# Substitutions in a minibinder against an Oxalobacteraceae universal stress protein

The target was a universal stress protein from Oxalobacteraceae.

Target sequence: MSYKKILLPTDGSEIGSAAALAGIRFAAEQGAEAIGLFVAPPYEYATSDNLPDDVPTEEEYEASMRRKGKSYFAHLHDTAAGSGLKFTAVVTFAKSTPQAILDAAEENRCDLIFMGSHGRGGRNQALLGNVTLRVLTACRMPVLVHRTQARQNERATEE

Starting binder sequence: MTREEFKQLVDELQVAKNNGDLERMREILYRIIDGMEETDDDDFYEAMNREVIPWVMILHAMQ

Nothing was measured in the laboratory: all structures were computed, and each effect was judged from a prediction of the interface.

## Trial 1: R26E/E37D/Q63N

R26E/E37D/Q63N reduced predicted binding relative to the starting sequence, which remained the parent. In binder helix 2, R26E removed a positive charge near target R140, but the shorter D37 lost the salt bridge that E37 had made to target R134. At the binder's C-terminus, N63 still touched target R140 but lacked the hydrogen bonds of Q63 to the backbone of target T137 and C139. The shortened side chains may have outweighed any relief of repulsion.

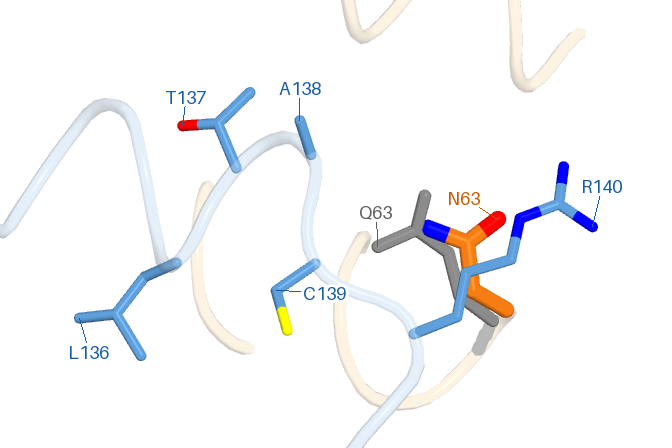
Q63N near target T137, C139 and R140, with the old side chain in gray, the new one in orange and target residues in blue. Only one of the repeated predictions is pictured each time, with dashes for its possible hydrogen bonds; the text follows the consensus of the predictions, so the two can differ.

## Trial 2: T39Q/I53F

With T39Q/I53F, the modelled interface deteriorated, and the parent sequence was kept. Binder loop residue 39 retained its backbone hydrogen bond to target R123, and F53 in helix 3 lay against target L127 and L128, as isoleucine had. These contacts did not explain the decline, although the aromatic ring may have been too bulky.

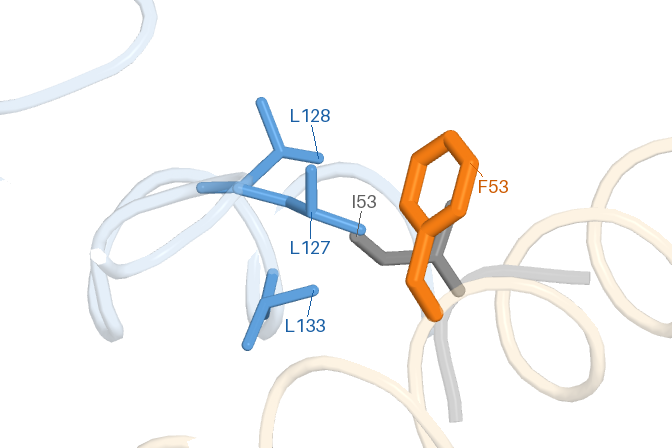
I53F beside target L127, L128 and L133.

## Trial 3: I33T

I33T alone sharply reduced predicted binding and was discarded. In binder helix 2, I33 had rested against N130, L133 and R134 of the target helix. T33 made hydrogen bonds to target N130 and R134, but binder E37 lost its salt bridge to R134, and binder Y45 its hydrogen bond to N130. The new polar contacts apparently could not replace a larger hydrophobic side chain.

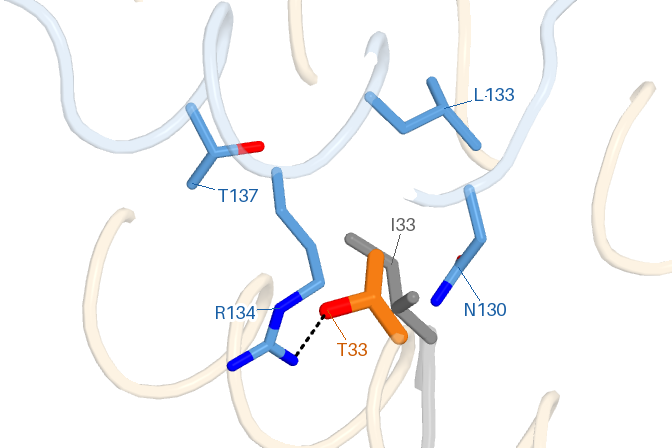
I33T with target N130, L133 and R134.

## Trial 4: Y45P/N49T/V56T

Under Y45P/N49T/V56T, predicted binding was greatly reduced, and the variant was dropped. It could not be placed reliably on the target. In the parent's helix 3, Y45 had contacted target R123, A126 and N130, N49 had hydrogen-bonded to the backbone of target L127 and L128, and V56 had touched target L136. Proline may also have distorted the helix, but the three effects could not be separated.

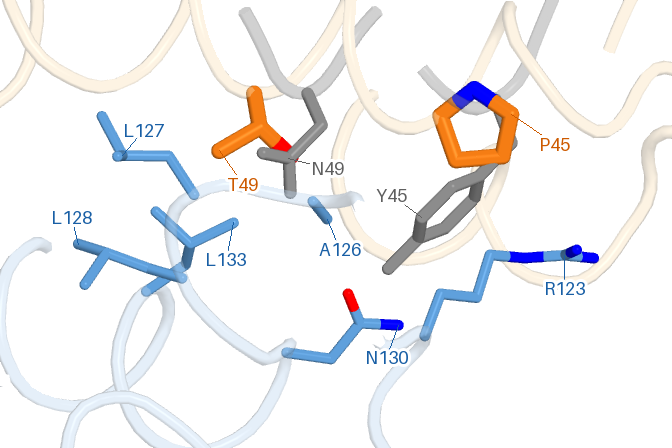
N49T and Y45P near target R123, A126, L127, L128 and N130.

## Trial 5: Y45D/Q63E

Y45D/Q63E made the modelled interface deteriorate severely, so the parent sequence stood. No dependable binding arrangement emerged. Aspartate lacks the ring that binder Y45 had laid against target R123 and A126. Glutamate cannot donate hydrogen bonds to backbone carbonyls, as binder Q63 probably had at target T137 and C139. Either loss could have contributed.

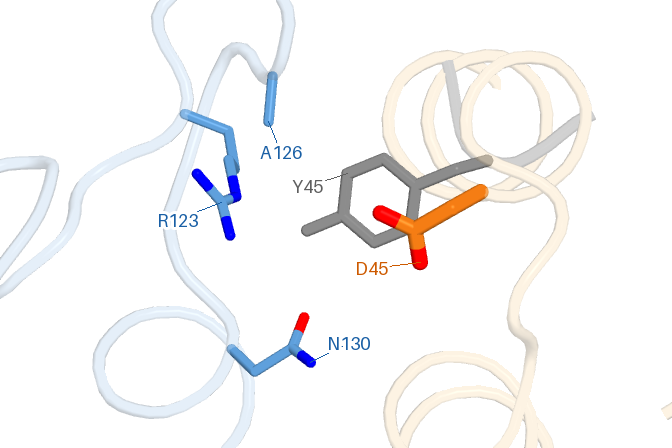
Y45D with target R123, A126 and N130.

## Trial 6: L29A/T39S/V52A

Predicted binding was essentially unchanged by L29A/T39S/V52A, which was not adopted. Binder A29 in helix 2 only grazed target T137, which leucine had contacted, and S39 kept the backbone hydrogen bond to target R123. In helix 3, A52 gave up valine's contact with target L133, while binder V56 gained one. These three side chains therefore seemed dispensable.

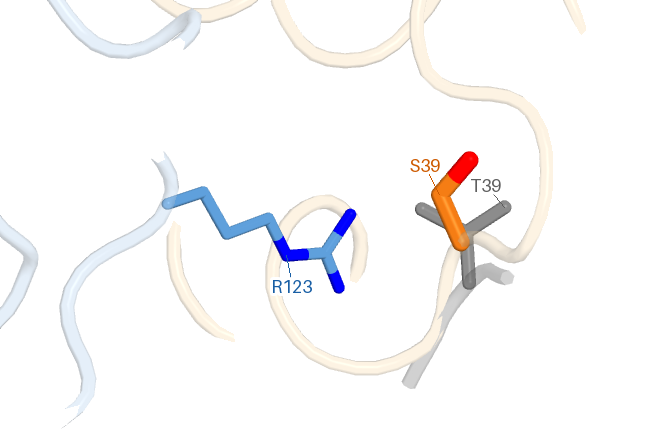
T39S next to target R123.

## Trial 7: D42E

D42E left predicted binding about the same, and the parent sequence was retained. Both acids, early in binder helix 3, formed a salt bridge with target R123. The flexible arginine could presumably accommodate either length.

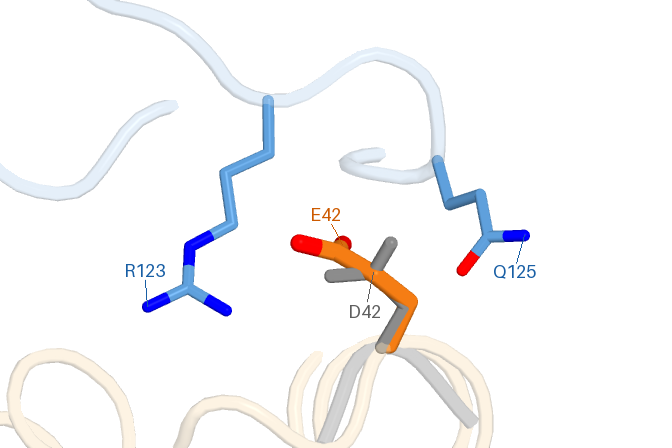
D42E near target R123 and Q125.

## Trial 8: I33G/E46R

The pair I33G/E46R strongly reduced predicted binding and was set aside. Binder R46 touched target Q125 just as glutamate had. G33 made a backbone hydrogen bond to target R134 but had no side chain to cover target L133, and binder L59 and Q63 lost contacts with target T137. Given trial 3, removing the isoleucine was the likelier cause, though it was not isolated here.

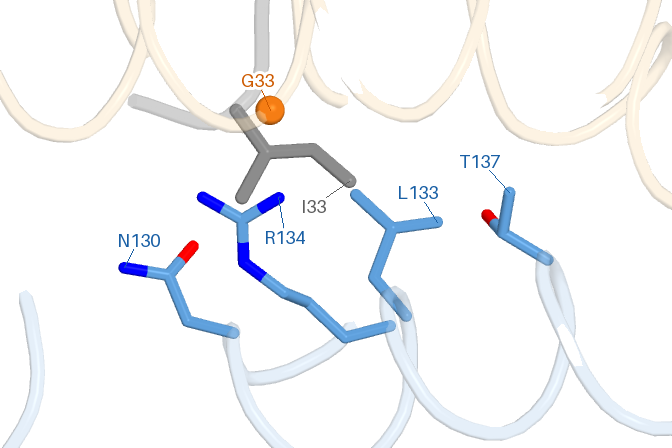
I33G opposite target N130, L133 and R134.

## Trial 9: Y45K/N49D/H60L

The modelled interface deteriorated markedly with Y45K/N49D/H60L, and the parent sequence stayed in place. The position of the binder became uncertain. K45 would have brought a positive charge near target R123, and D49 lacked the amide donor of asparagine for the target loop backbone. L60, late in helix 3, could not reproduce histidine's hydrogen bonds to the backbone of target L136 and C139. Any of these may have mattered.

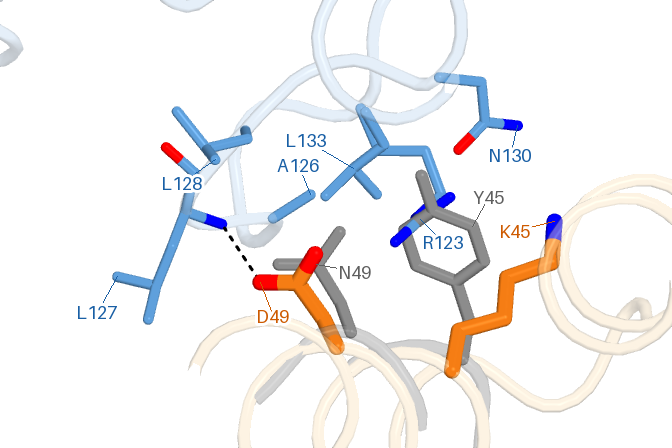
N49D and Y45K near target R123, A126, L127 and L128.

## Trial 10: E4G/Y30F/V52A

E4G/Y30F/V52A improved predicted binding and became the parent sequence. Binder residue 4, in helix 1, had no persistent target contact before or after, and A52 again lost the contact with target L133. In helix 2, F30 kept tyrosine's contacts with target R134 and T137 and added A138, while binder R26 gained a hydrogen bond to the T137 backbone. Binder E37 and H60 lost hydrogen bonds to target N130 and C139, respectively. A less polar ring may have suited the target helix, but no variant tested Y30F alone.

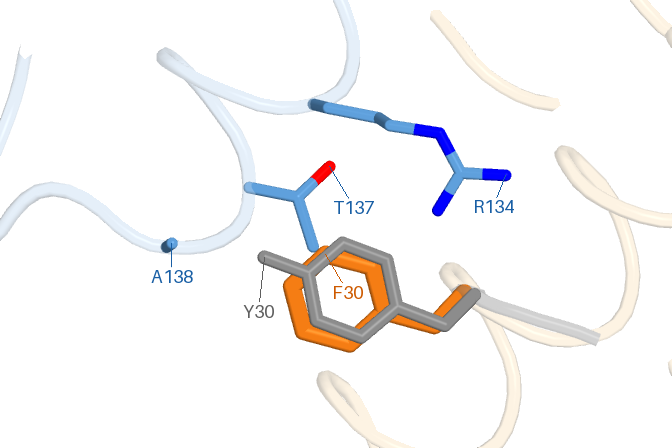
Y30F with target R134, T137 and A138.

## Trial 11: I53T

With I53T, the modelled interface improved, and the substitution was carried forward. Binder T53 touched target L127 and L128, as isoleucine had. Further along, binder V56 gained contact with target L133, and H60 and Q63 formed hydrogen bonds to the backbone of target C139 and T137, respectively, although binder L29 lost contact with T137. A smaller side chain may have let helix 3 settle more favorably, consistent with the decline when phenylalanine was included in trial 2.

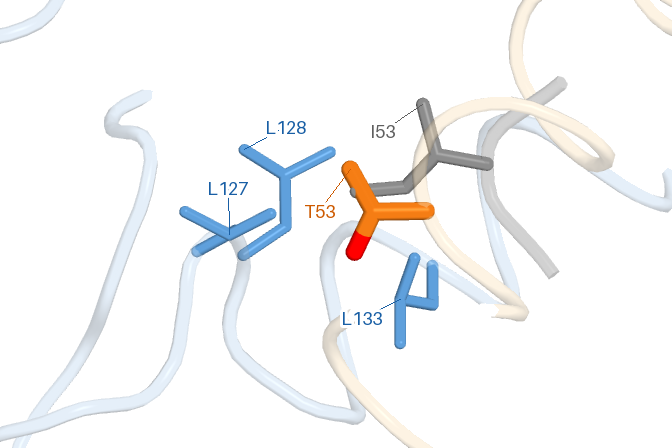
I53T beside target L127, L128 and L133.

## Trial 12: M57S

After M57S, predicted binding was effectively unchanged, and the parent sequence was kept. M57 in binder helix 3 had only brushed target L128, and serine made no lasting contact. Binder L29 and V56 gained contacts with target T137, while H60 and Q63 lost the hydrogen bonds gained in trial 11. Position 57 appeared peripheral.

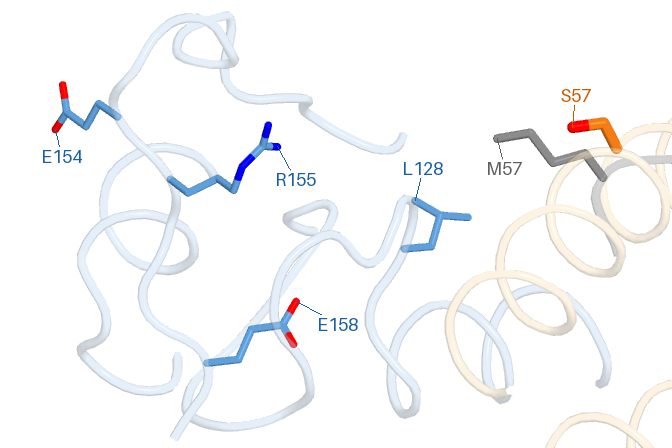
M57S near target L128.

## Trial 13: N49S

The single substitution N49S reduced predicted binding and was not retained. Binder N49 had rested on target A126 and hydrogen-bonded to the backbone of target L127 and L128. Serine lost those bonds and only skimmed A126 and L127. Although polar, it was probably too short to engage this loop.

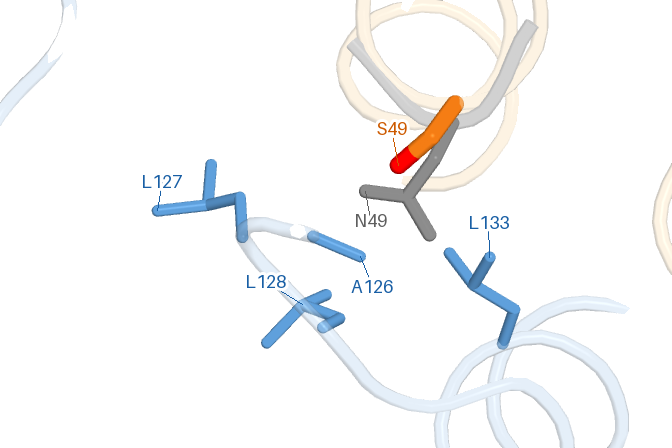
N49S with target A126, L127 and L128.

## Trial 14: R26K/I33H/Q63M

R26K/I33H/Q63M greatly reduced predicted binding, leaving the parent sequence in place. The prediction gave no trustworthy placement. Binder R26 and Q63 had both hydrogen-bonded to the target backbone at T137, which lysine might do less well and a methionine side chain hardly at all. Binder H33 would have set a polar ring against target L133. That fitted the earlier declines on replacing I33 without establishing the cause.

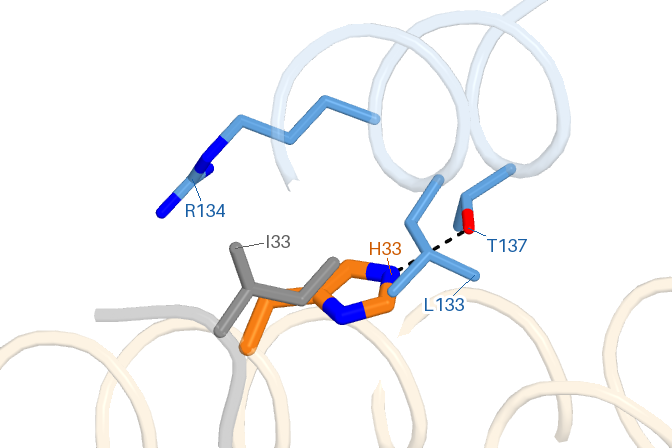
I33H near target L133, R134 and T137.

## Trial 15: D42E/H60R

Predicted binding improved with D42E/H60R, and this variant became the parent sequence. Binder E42 preserved the salt bridge to target R123. R60 kept histidine's contacts with target L136 and V143 and its hydrogen bonds to the L136 and C139 backbone, and added a bond to the backbone of target M141. Binder Q63 exchanged its bond to target T137 for contact with R140. Since D42E alone had been neutral in an earlier parent, the gain probably came from arginine, whose long side chain can donate to several carbonyls.

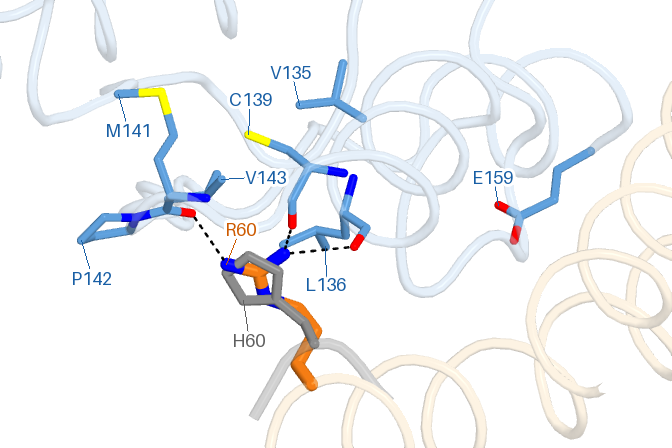
H60R with target L136, C139, M141 and V143.

## Trial 16: N49W/Q63W

N49W/Q63W caused a large deterioration of the modelled interface and was rejected. Binder W49 made no stable target contact, forfeiting asparagine's bonds to the backbone of target L127 and L128. W63 lay against target T137, C139 and R140 and bonded to R140 through its backbone, but lost glutamine's bond to C139. The added aromatic contact did not appear to compensate for the lost hydrogen bonds.

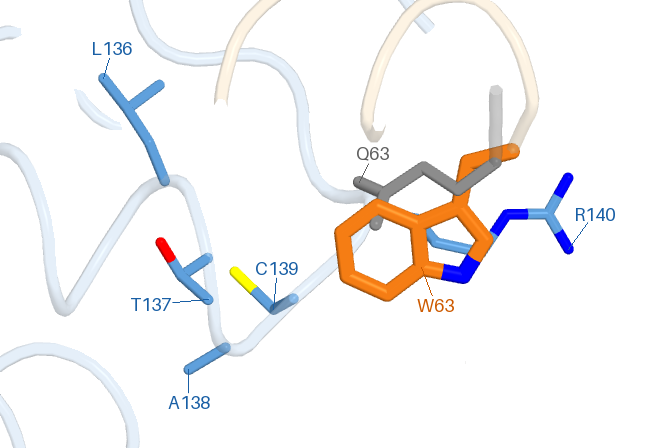
Q63W beside target T137, C139 and R140.

## Trial 17: E37R/D41T/Q63H

With E37R/D41T/Q63H, predicted binding was much reduced, and the parent sequence was unchanged. The complex could not be modelled with confidence. E37R replaced the binder's salt-bridge partner for target R134 with a like charge, a plausible source of repulsion. Binder loop residue D41 had made no consistent target contact, whereas Q63 had bonded to the backbone of target C139. Their separate contributions were unknown.

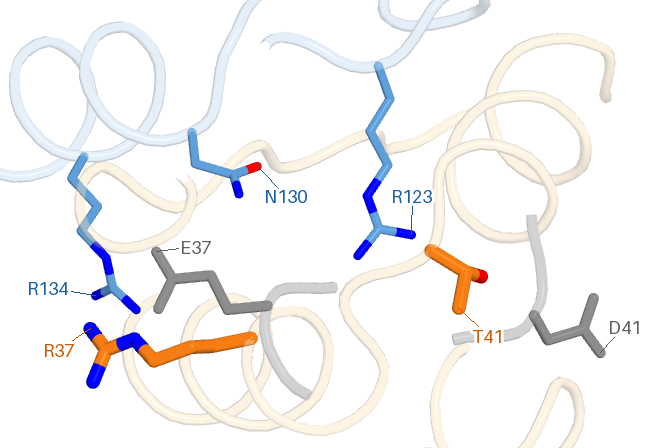
E37R and D41T near target R123, N130 and R134, with the variant superimposed on the parent's pose.

## Trial 18: R26N/D34Q/R60Y

The modelled interface deteriorated sharply under R26N/D34Q/R60Y, which was not adopted. No reliable binding geometry was found. D34Q removed a charge in binder helix 2 that had paired with target R134. Binder N26 was perhaps too short to reach the backbone of target T137, and Y60 was unlikely to match arginine's bonds to target L136, C139 and M141. The decline could not be assigned to one substitution.

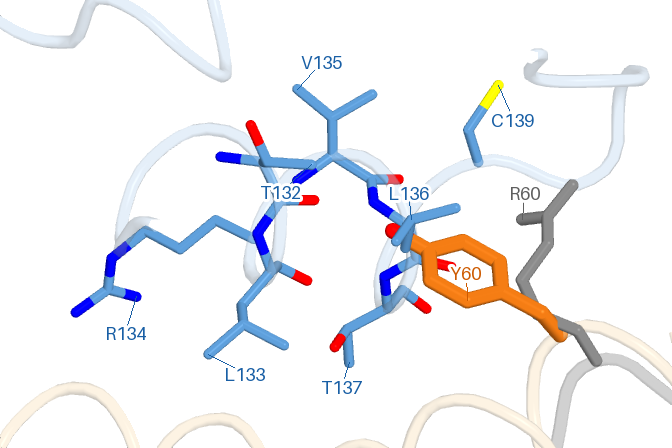
R60Y near target L136, T137 and C139, with the variant superimposed on the parent's pose.

## Final design and interface preferences

The best design came from trial 15 and carried E4G/Y30F/D42E/V52A/I53T/H60R. Its predicted binding was greatly improved over the start, and its interface was modelled with confidence.

Final binder sequence: MTRGEFKQLVDELQVAKNNGDLERMREILFRIIDGMEETDDEDFYEAMNREATPWVMILRAMQ

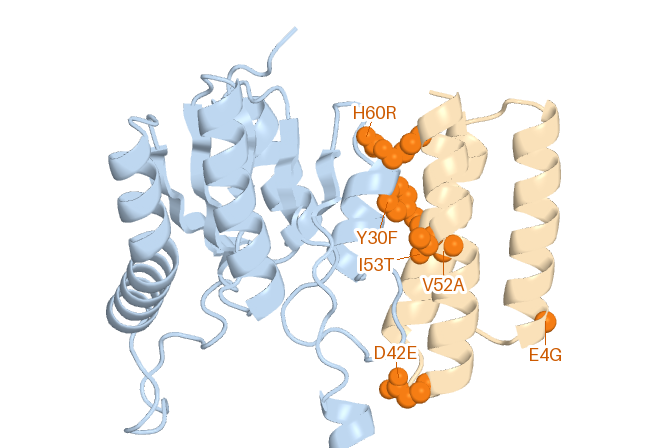
The final complex, with the target in pale blue, the binder in pale orange and side chains that differ from the start as orange spheres.

The predictions favored hydrophobic coverage of the target helix, flanked by hydrogen bonds to the backbone of the adjoining loops. Single substitutions gave the clearest evidence: the binder did best with isoleucine at 33 against target L133 and R134, asparagine at 49 for the L127 and L128 backbone, and the small threonine at 53. Combined substitutions supported binder F30 against target T137 and A138, and R60 as a long donor to the backbone of target L136, C139 and M141. Acidic binder residues complemented the target's arginines, with D34 and E37 at R134, either acid at 42 for R123, and E23 at R140.

The predictions argued against smaller or more polar residues at binder position 33 and against replacing N49. Less directly, they disfavored bulk at 53, loss of the acids facing target R134, and replacement of binder R26, Y45 or Q63, since these changes were tested only in combinations. Binder positions 29, 52 and 57 tolerated smaller side chains.